# Reshaping a nanobody against an SMI1/KNR4 family protein

Our target was an SMI1/KNR4 family protein from Planctomycetia: MNERLRQLLVAAWHACPEEERHPPAAEGDLRAFEVEFGTIPPAFREYLTVCGGRVGGDGEWIDGLPELADSHRQFRADNEFWHMRGVFIIGWDGGGNPFGIELSSGRVLVEDHDFGGIHEMAPSFPAFLAAGLSPNAEPGAAPDTAG

Our binder began as this nanobody: QVQLVESGGGLVQAGGSLRLSCAASGNIRSINRRGWYRQTPGSQRELVATIRYEGPDSAGNTNYVDSVKGRFTISGDNAKNTVYLQMSSLKPEDTAVYYCNLLNIIPGPGRYEFYWGQGTQVTVSS

Predicted starting complex, target first:
């Protein structure tokens, strides 16, 4: 992620109540996750090393490493229900819809369980994160920060 | 925690009607999204109808897949812990196993619970 986005993320992490924030992910814990569930996309891996998760979603829940395993187990167990394929799950919206990084493209997709289908939330995880850290920005108003 | 049992499926001729019921073993007033799905062999489950509530006493907002609009009606009875699918003007392409689903959305990290029934077969003959 670029320096400005990293600074916004660090500031948001410090603003999170101490009892609710995740520590930055340790390399050993990231490797342990990857052995069981597969490679974490590089942009999200960097995110976890900066803030440990949960920060910058703007009403969307972005997983930290502790939640990430449960999210993958839940999503994979419900494979008759969810249609998304080739997506690394990184969180859930307020409607219980999974979102994640499409491995082939790096874009962020969500699957709406209520007739909405599969949609692009952002062209990349850094763009998704930039939008979440700037909640008052209109979608078209700051294209350089949205990616 | 919540167990679901579907009933009301069976064999019916094209143009006929069936009413599917989904009885829940626990209180469903707090569950804000309820639905019916169907599945044919070799395909993923297709969402057929949903009813969503803003609160436990709200009327509920319904939505349907285009192929059943005007023919199917989803409804519920919280006092009986039951969800219904009224199907009319049935067509052979409506033949499927129908599943009841309740979605309990819990705010937080990947938190939802799906409750599924075992399904009930609907067969529409020409």

Let's begin at the site, numbering each chain sequentially rather than by antibody convention. The binder's CDR3 loop lay across the target's aromatic Trp61, Phe81, Trp82 and Trp92, beside the polar Gln74 and Asp78. CDR1, CDR2 and the framework met a target loop carrying His113, Asp114 and Phe115. Every structure and binding outcome here was computed, and none was tested by experiment.

## I105V/P109L/R111E

Predicted affinity after I105V/P109L/R111E stood below that of the starting design. The binder's Ile105 had rested on target Gly95, and its Pro109 on Trp61 and Glu67. The new complex could not be modelled reliably, though a glutamate near target Asp70 may have been repelled.

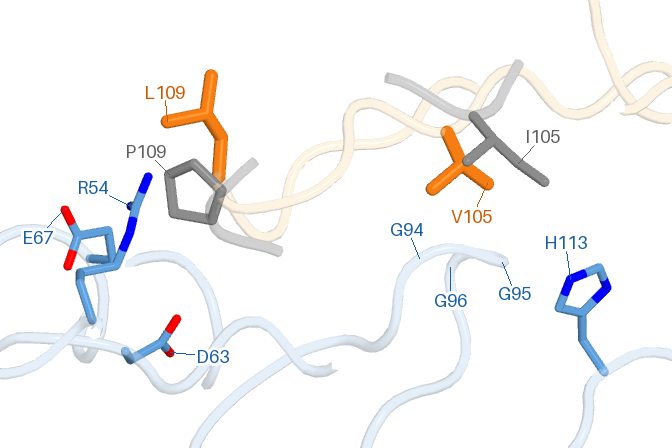
I105V/P109L near target Glu67 and Gly95, with old side chains gray, new ones orange and target residues blue. Only one of the repeated predictions is pictured each time, with dashes for its possible hydrogen bonds; the description keeps to bonds found in a majority of the models.

## G108Y/R111L

G108Y/R111L, compared with the start, was predicted to reduce affinity. These CDR3 positions had only grazed target Trp61 and Asp70, respectively. With no dependable structure for the variant, such faint contacts leave the loss unexplained.

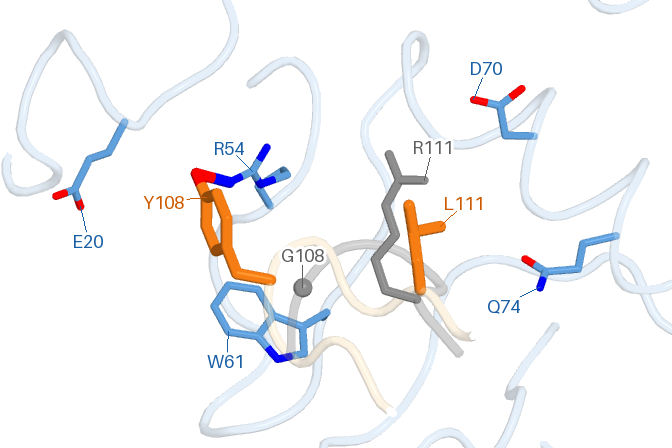
G108Y/R111L near target Trp61 and Asp70.

## G108H/G110L/Y112P

Carrying G108H/G110L/Y112P, the binder formed a weaker predicted interaction than the start, and its placement was uncertain. Its Tyr112 had hydrogen-bonded to target Asp78 and Trp82 and, through its backbone, to Gln74. Proline lacks both the hydroxyl and a backbone NH, making it one suspect among three.

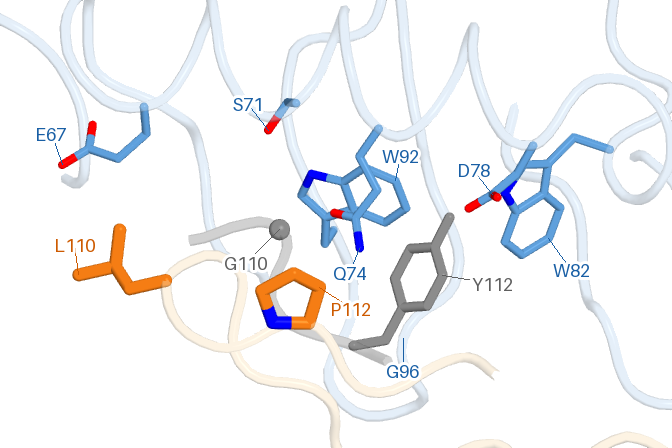
G110L/Y112P laid onto the earlier pose, near target Gln74, Asp78 and Trp82.

## T50F/G110A

The modelled interface after T50F/G110A was plausibly as stable as before. In CDR2, Phe50 kept threonine's contact with target Asp114 and added Phe115. In CDR3, Ala110 settled against target Trp61, and Tyr112 reached target Gly96. The extra contacts brought no clear gain, so the start remained the best design so far.

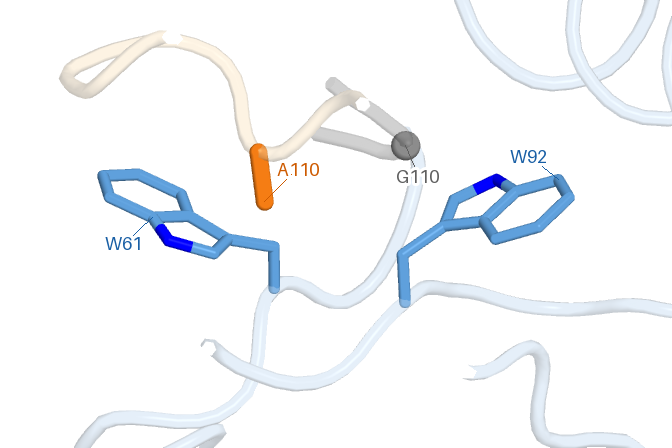
G110A near target Trp61 and Trp92, with the old binder laid onto the new pose.

## I105H/P109M

After I105H/P109M, computed affinity fell below the starting level, and no trustworthy pose emerged. A polar ring replaced the isoleucine beside target Gly95, and a flexible chain replaced the proline against target Trp61. Either could have unsettled CDR3.

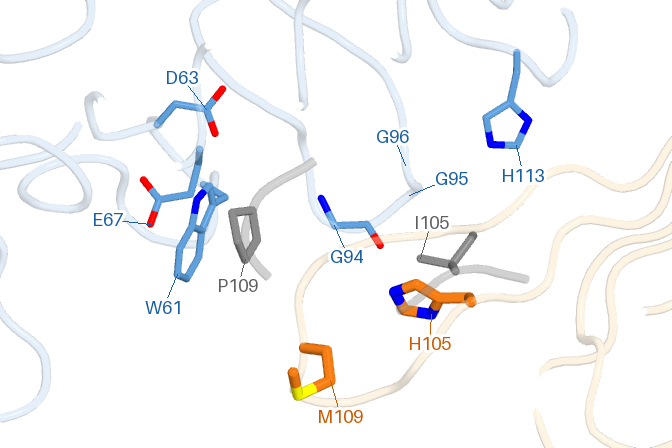
I105H/P109M laid onto the earlier pose, near target Trp61, Glu67 and Gly95.

## R33F/I105L/Y112A

R33F/I105L/Y112A was predicted to lower affinity relative to the start. The binder gave up both the CDR1 arginine that hydrogen-bonded to target His113 and the tyrosine that bonded to target Asp78 and Trp82. Those losses are a likely cause, though the new arrangement was unresolved.

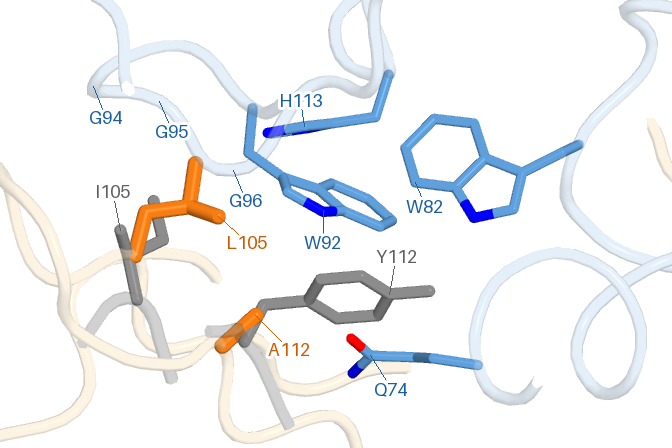
I105L/Y112A laid onto the earlier pose, near target Trp82, Trp92 and Gly95.

## G108V/Y112K

With G108V/Y112K, the modelled interaction was weaker than at the start, and its geometry was doubtful. Lysine might in principle pair with target Asp78, but it has no ring to lay against target Trp92. Valine may also have restricted a bend that glycine allowed.

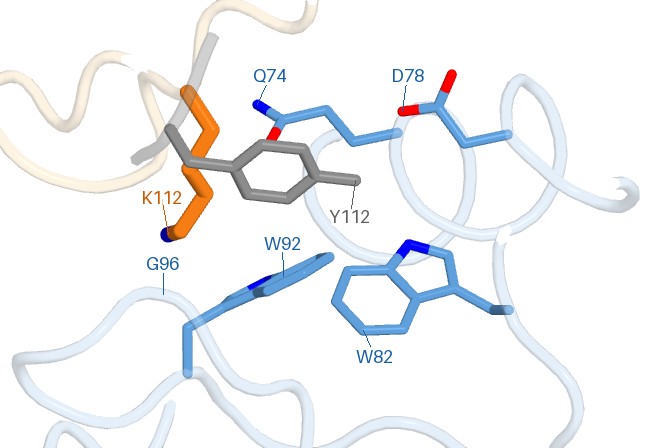
Y112K near target Asp78, Trp82 and Trp92.

## G110P/F114G

The computed interface after G110P/F114G was plausibly more stable, making this the best design so far. The contacts hardly explain why. Binder position 114 lost its packing against target Phe81 and Trp82, and Pro110 only brushed target Gln74. The binder's Arg111 gained contact with target Trp92, while its Arg33 lost a hydrogen bond to His113. Perhaps changing where CDR3 was stiff and where it was flexible helped it fit.

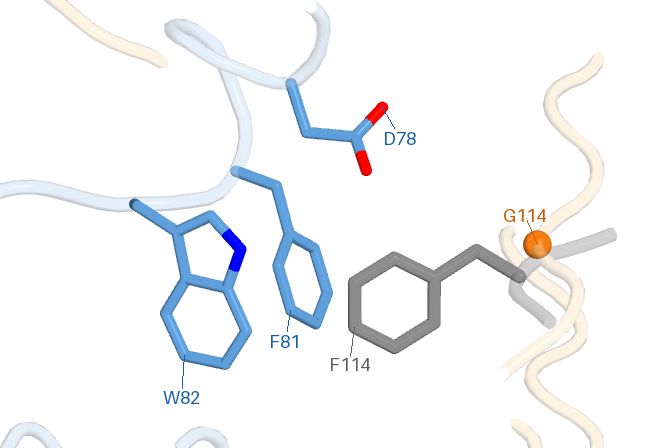
F114G near target Asp78, Phe81 and Trp82.

## P56I/P110G/G114Y

Expected affinity after P56I/P110G/G114Y stood below that of the G110P/F114G design. Binder position 56 made no lasting contact either way, and Gly110 only skimmed target Trp92. Tyr114 put a ring back against target Phe81, but the binder's Tyr112 lost its packing with target Trp82, so the two tyrosines may have competed for room.

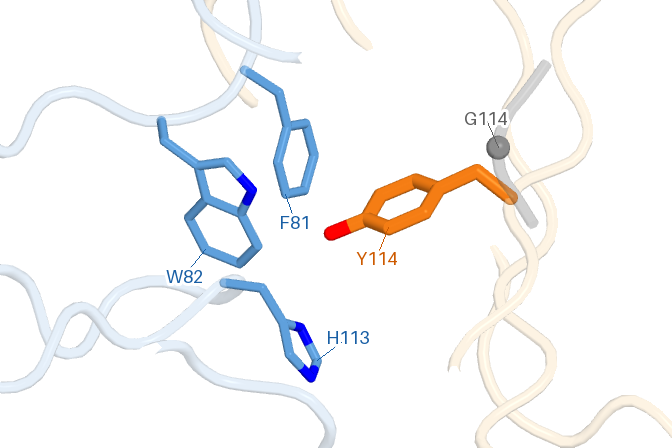
G114Y near target Phe81 and Trp82.

## R33K/N101I/L103I

R33K/N101I/L103I was predicted to reduce affinity sharply from the best design so far. The binder's Arg33 had bonded to the backbone of target His113 and formed a salt bridge with Asp114. Its Leu103 had leaned on His113, and its Asn101 had grazed Phe81. No reliable pose remained, but lysine keeps the charge without arginine's fan of hydrogen-bond donors, so shape may have mattered.

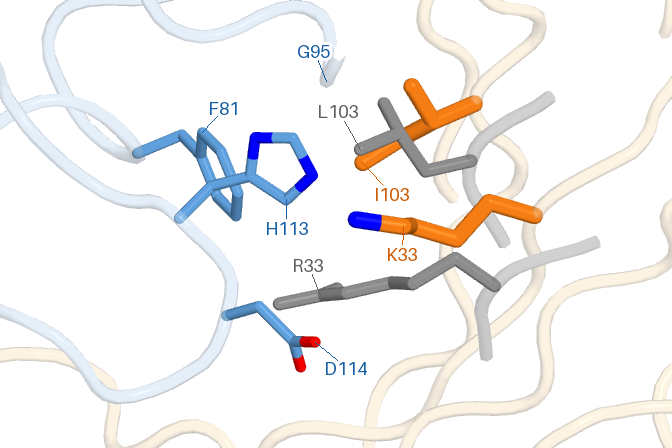
R33K/L103I near target His113 and Asp114.

## T50W/R111Y/Y112T

Carrying T50W/R111Y/Y112T, the binder had a far weaker predicted interaction than the best design so far and could not be placed with confidence. Threonine was probably too short to reach target Asp78 and Trp82 as tyrosine had, while the new rings may have crowded target Asp114 and Trp92.

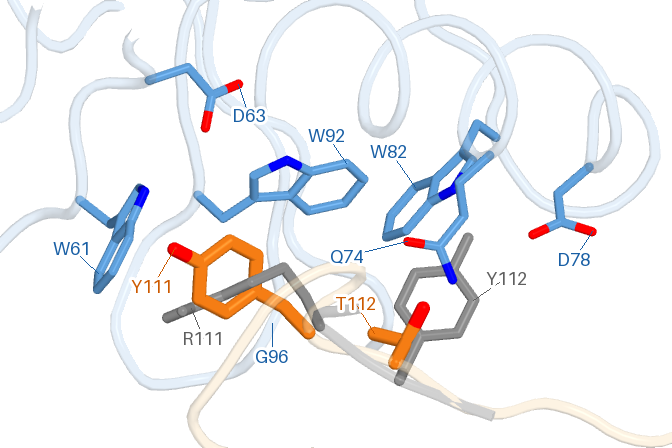
R111Y/Y112T laid onto the earlier pose, near target Asp78, Trp82 and Trp92.

## G108R/G114Q

After G108R/G114Q, the modelled interface was plausibly more stable, and both substitutions were carried forward alongside Pro110. Neither glycine had held a steady contact. Now the binder's Arg108 lay against target Trp61, despite the like charge of target Arg54 nearby, and its Gln114 hydrogen-bonded to Asp78 and touched Phe81. These gains apparently outweighed losing the bond from binder Gln39 to target Glu80 and the contact from binder Arg111 to target Trp92.

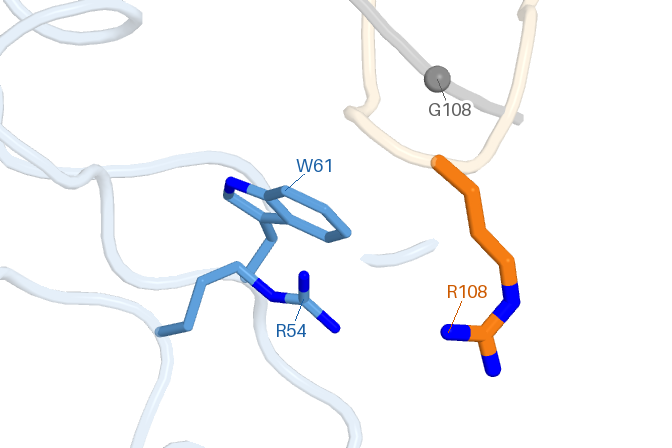
G108R near target Arg54 and Trp61.

## P110L/R111K/Q114N

Predicted affinity after P110L/R111K/Q114N stood far above that of the previous design, so this became the best design so far. Where proline had touched target Trp61 and Trp92, Leu110 fitted against Asp70, Gln74 and Trp92, plausibly burying more nonpolar surface. The binder's Asn114 kept the bond to target Asp78, and its Lys111 had no steady partner.

Contacts also shifted along CDR3. Ile105 gained target Trp82 and Trp92, Pro107 replaced Pro109 against target Trp61, and Tyr112 lost its backbone bond to target Gln74. We cannot credit any one substitution.

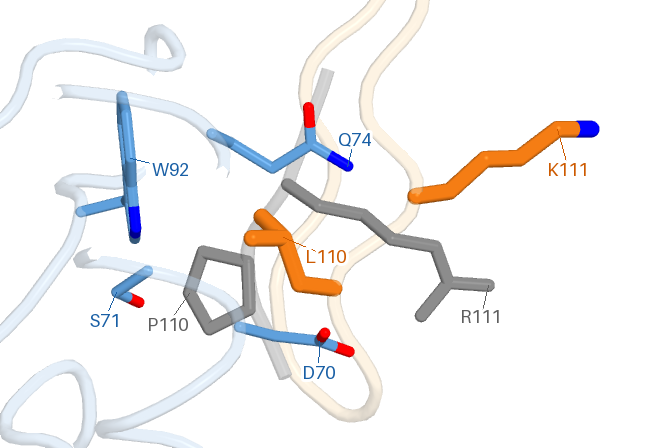
P110L/R111K near target Asp70, Gln74 and Trp92, with the old binder laid onto the new pose.

## T50S/L110N

T50S/L110N was predicted to reduce affinity greatly from that new level. The binder's Ser50 gained a hydrogen bond to target Asp114, but its Asn110 lost Gln74 and Trp92 and scarcely reached Asp70. Its Arg108 also stopped packing against target Arg54 and Glu60. The new bond seemingly could not repay the lost packing.

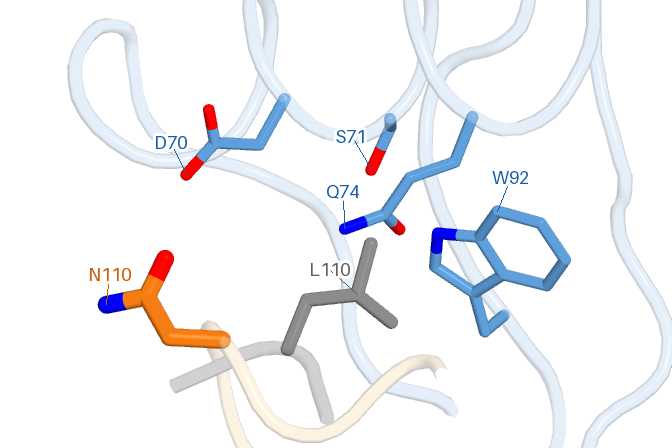
L110N near target Asp70, Gln74 and Trp92.

## R52S/I105H/L110H

With R52S/I105H/L110H, the computed interaction was far weaker than in the best design so far, and no credible pose was found. The binder's Arg52 had bonded to target His113 and paired with Asp114. Serine removed that charge, while the histidines put polar rings where greasy side chains had met target Trp92. Any of these could have hurt.

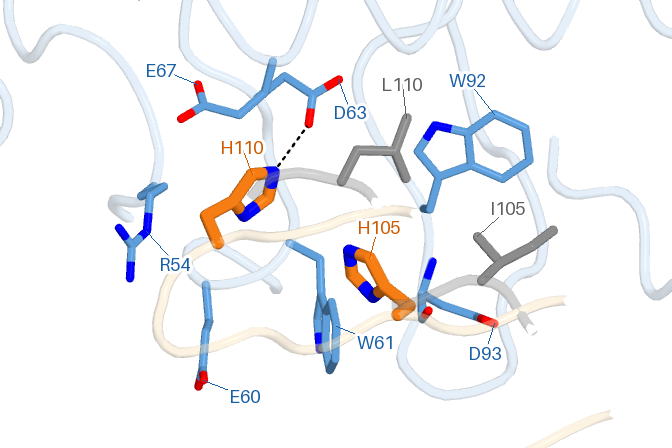
I105H/L110H near target Trp61 and Trp92.

## T50Q/N101D

The predicted interface after T50Q/N101D was plausibly far less stable than in the best design so far. The structure was uncertain, so we can only infer why. Glutamine may have fitted poorly against target Asp114, or aspartate may have buried a charge beside target Phe81.

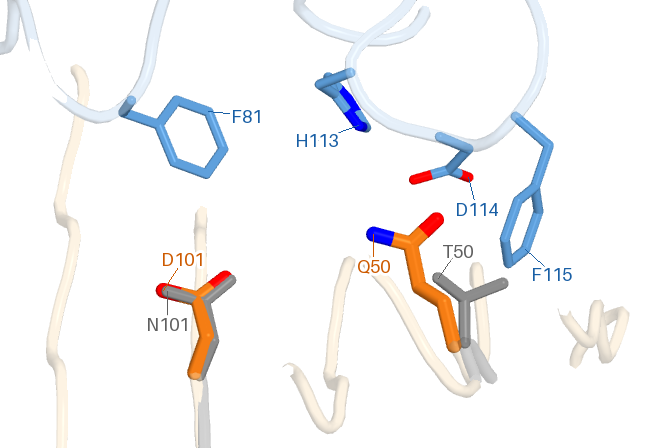
T50Q/N101D laid onto the earlier pose, near target Phe81 and Asp114.

## L110S/Y112F

Modelled affinity after L110S/Y112F stood below that of the best design so far. The binder's Ser110 traded leucine's packing for a hydrogen bond to target Gln74. Its Phe112 touched target Asp78 and Phe81 but, lacking a hydroxyl, lost the bonds to Asp78 and Trp82. Its Asn114 let go of Asp78 too, and new contacts from binder Ile105 and Pro107 apparently did not compensate.

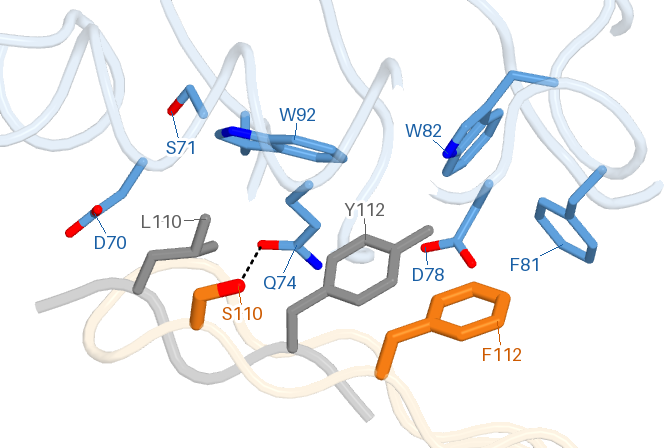
L110S/Y112F near target Gln74, Asp78, Phe81 and Trp82.

## R33N/L110V

R33N/L110V, compared with the best design so far, was predicted to cut affinity steeply, leaving the binder's position unclear. Asparagine could not replace arginine's salt bridge to target Asp114, and valine may have been too short to span target Asp70, Gln74 and Trp92.

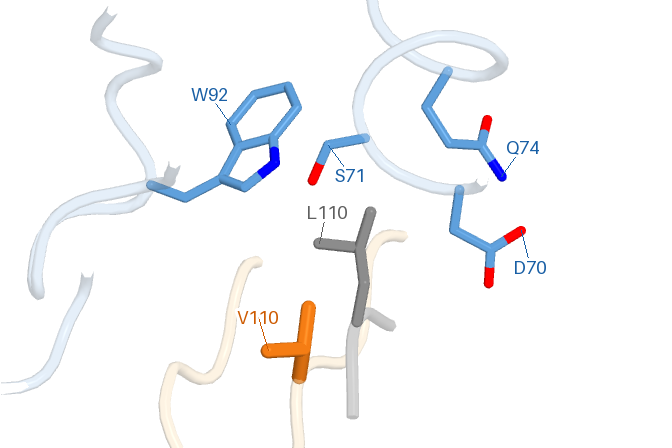
L110V laid onto the earlier pose, near target Asp70, Gln74 and Trp92.

## What this target wants from a binder

The best design overall carried G108R/G110L/R111K/F114N, with a confidently modelled interface and far better predicted binding than the start: QVQLVESGGGLVQAGGSLRLSCAASGNIRSINRRGWYRQTPGSQRELVATIRYEGPDSAGNTNYVDSVKGRFTISGDNAKNTVYLQMSSLKPEDTAVYYCNLLNIIPRPLKYENYWGQGTQVTVSS

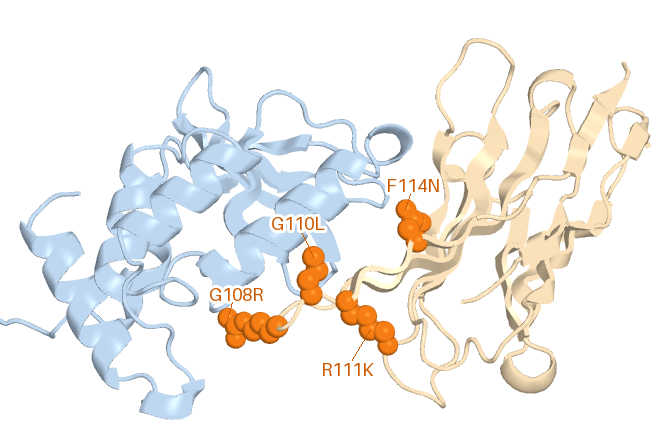
The final complex, with the target pale blue, the binder pale orange and side chains that differ from the start as orange spheres.

So what did the predictions favor? At the target's His113 and Asp114, they favored arginines at binder positions 33 and 52, supplying charge and hydrogen bonds. Around target Trp92, they favored the aliphatic Ile105 and Leu110 in CDR3. At target Asp78, they favored hydrogen bonds from the binder's Tyr112 and Asn114, with no need for a ring at 114. The binder's Arg108 covered target Trp61 and, in the final model, formed a salt bridge with Glu60.

They disfavored every design that replaced the binder's Arg33, Arg52, Ile105 or Tyr112, or made its Leu110 smaller or polar. Because substitutions always came in groups, these preferences remain inferences, and even Leu110 appeared in a losing design that lacked Tyr112. Above all, the predictions favored keeping that tyrosine and those arginines, and not trading close packing for an isolated hydrogen bond.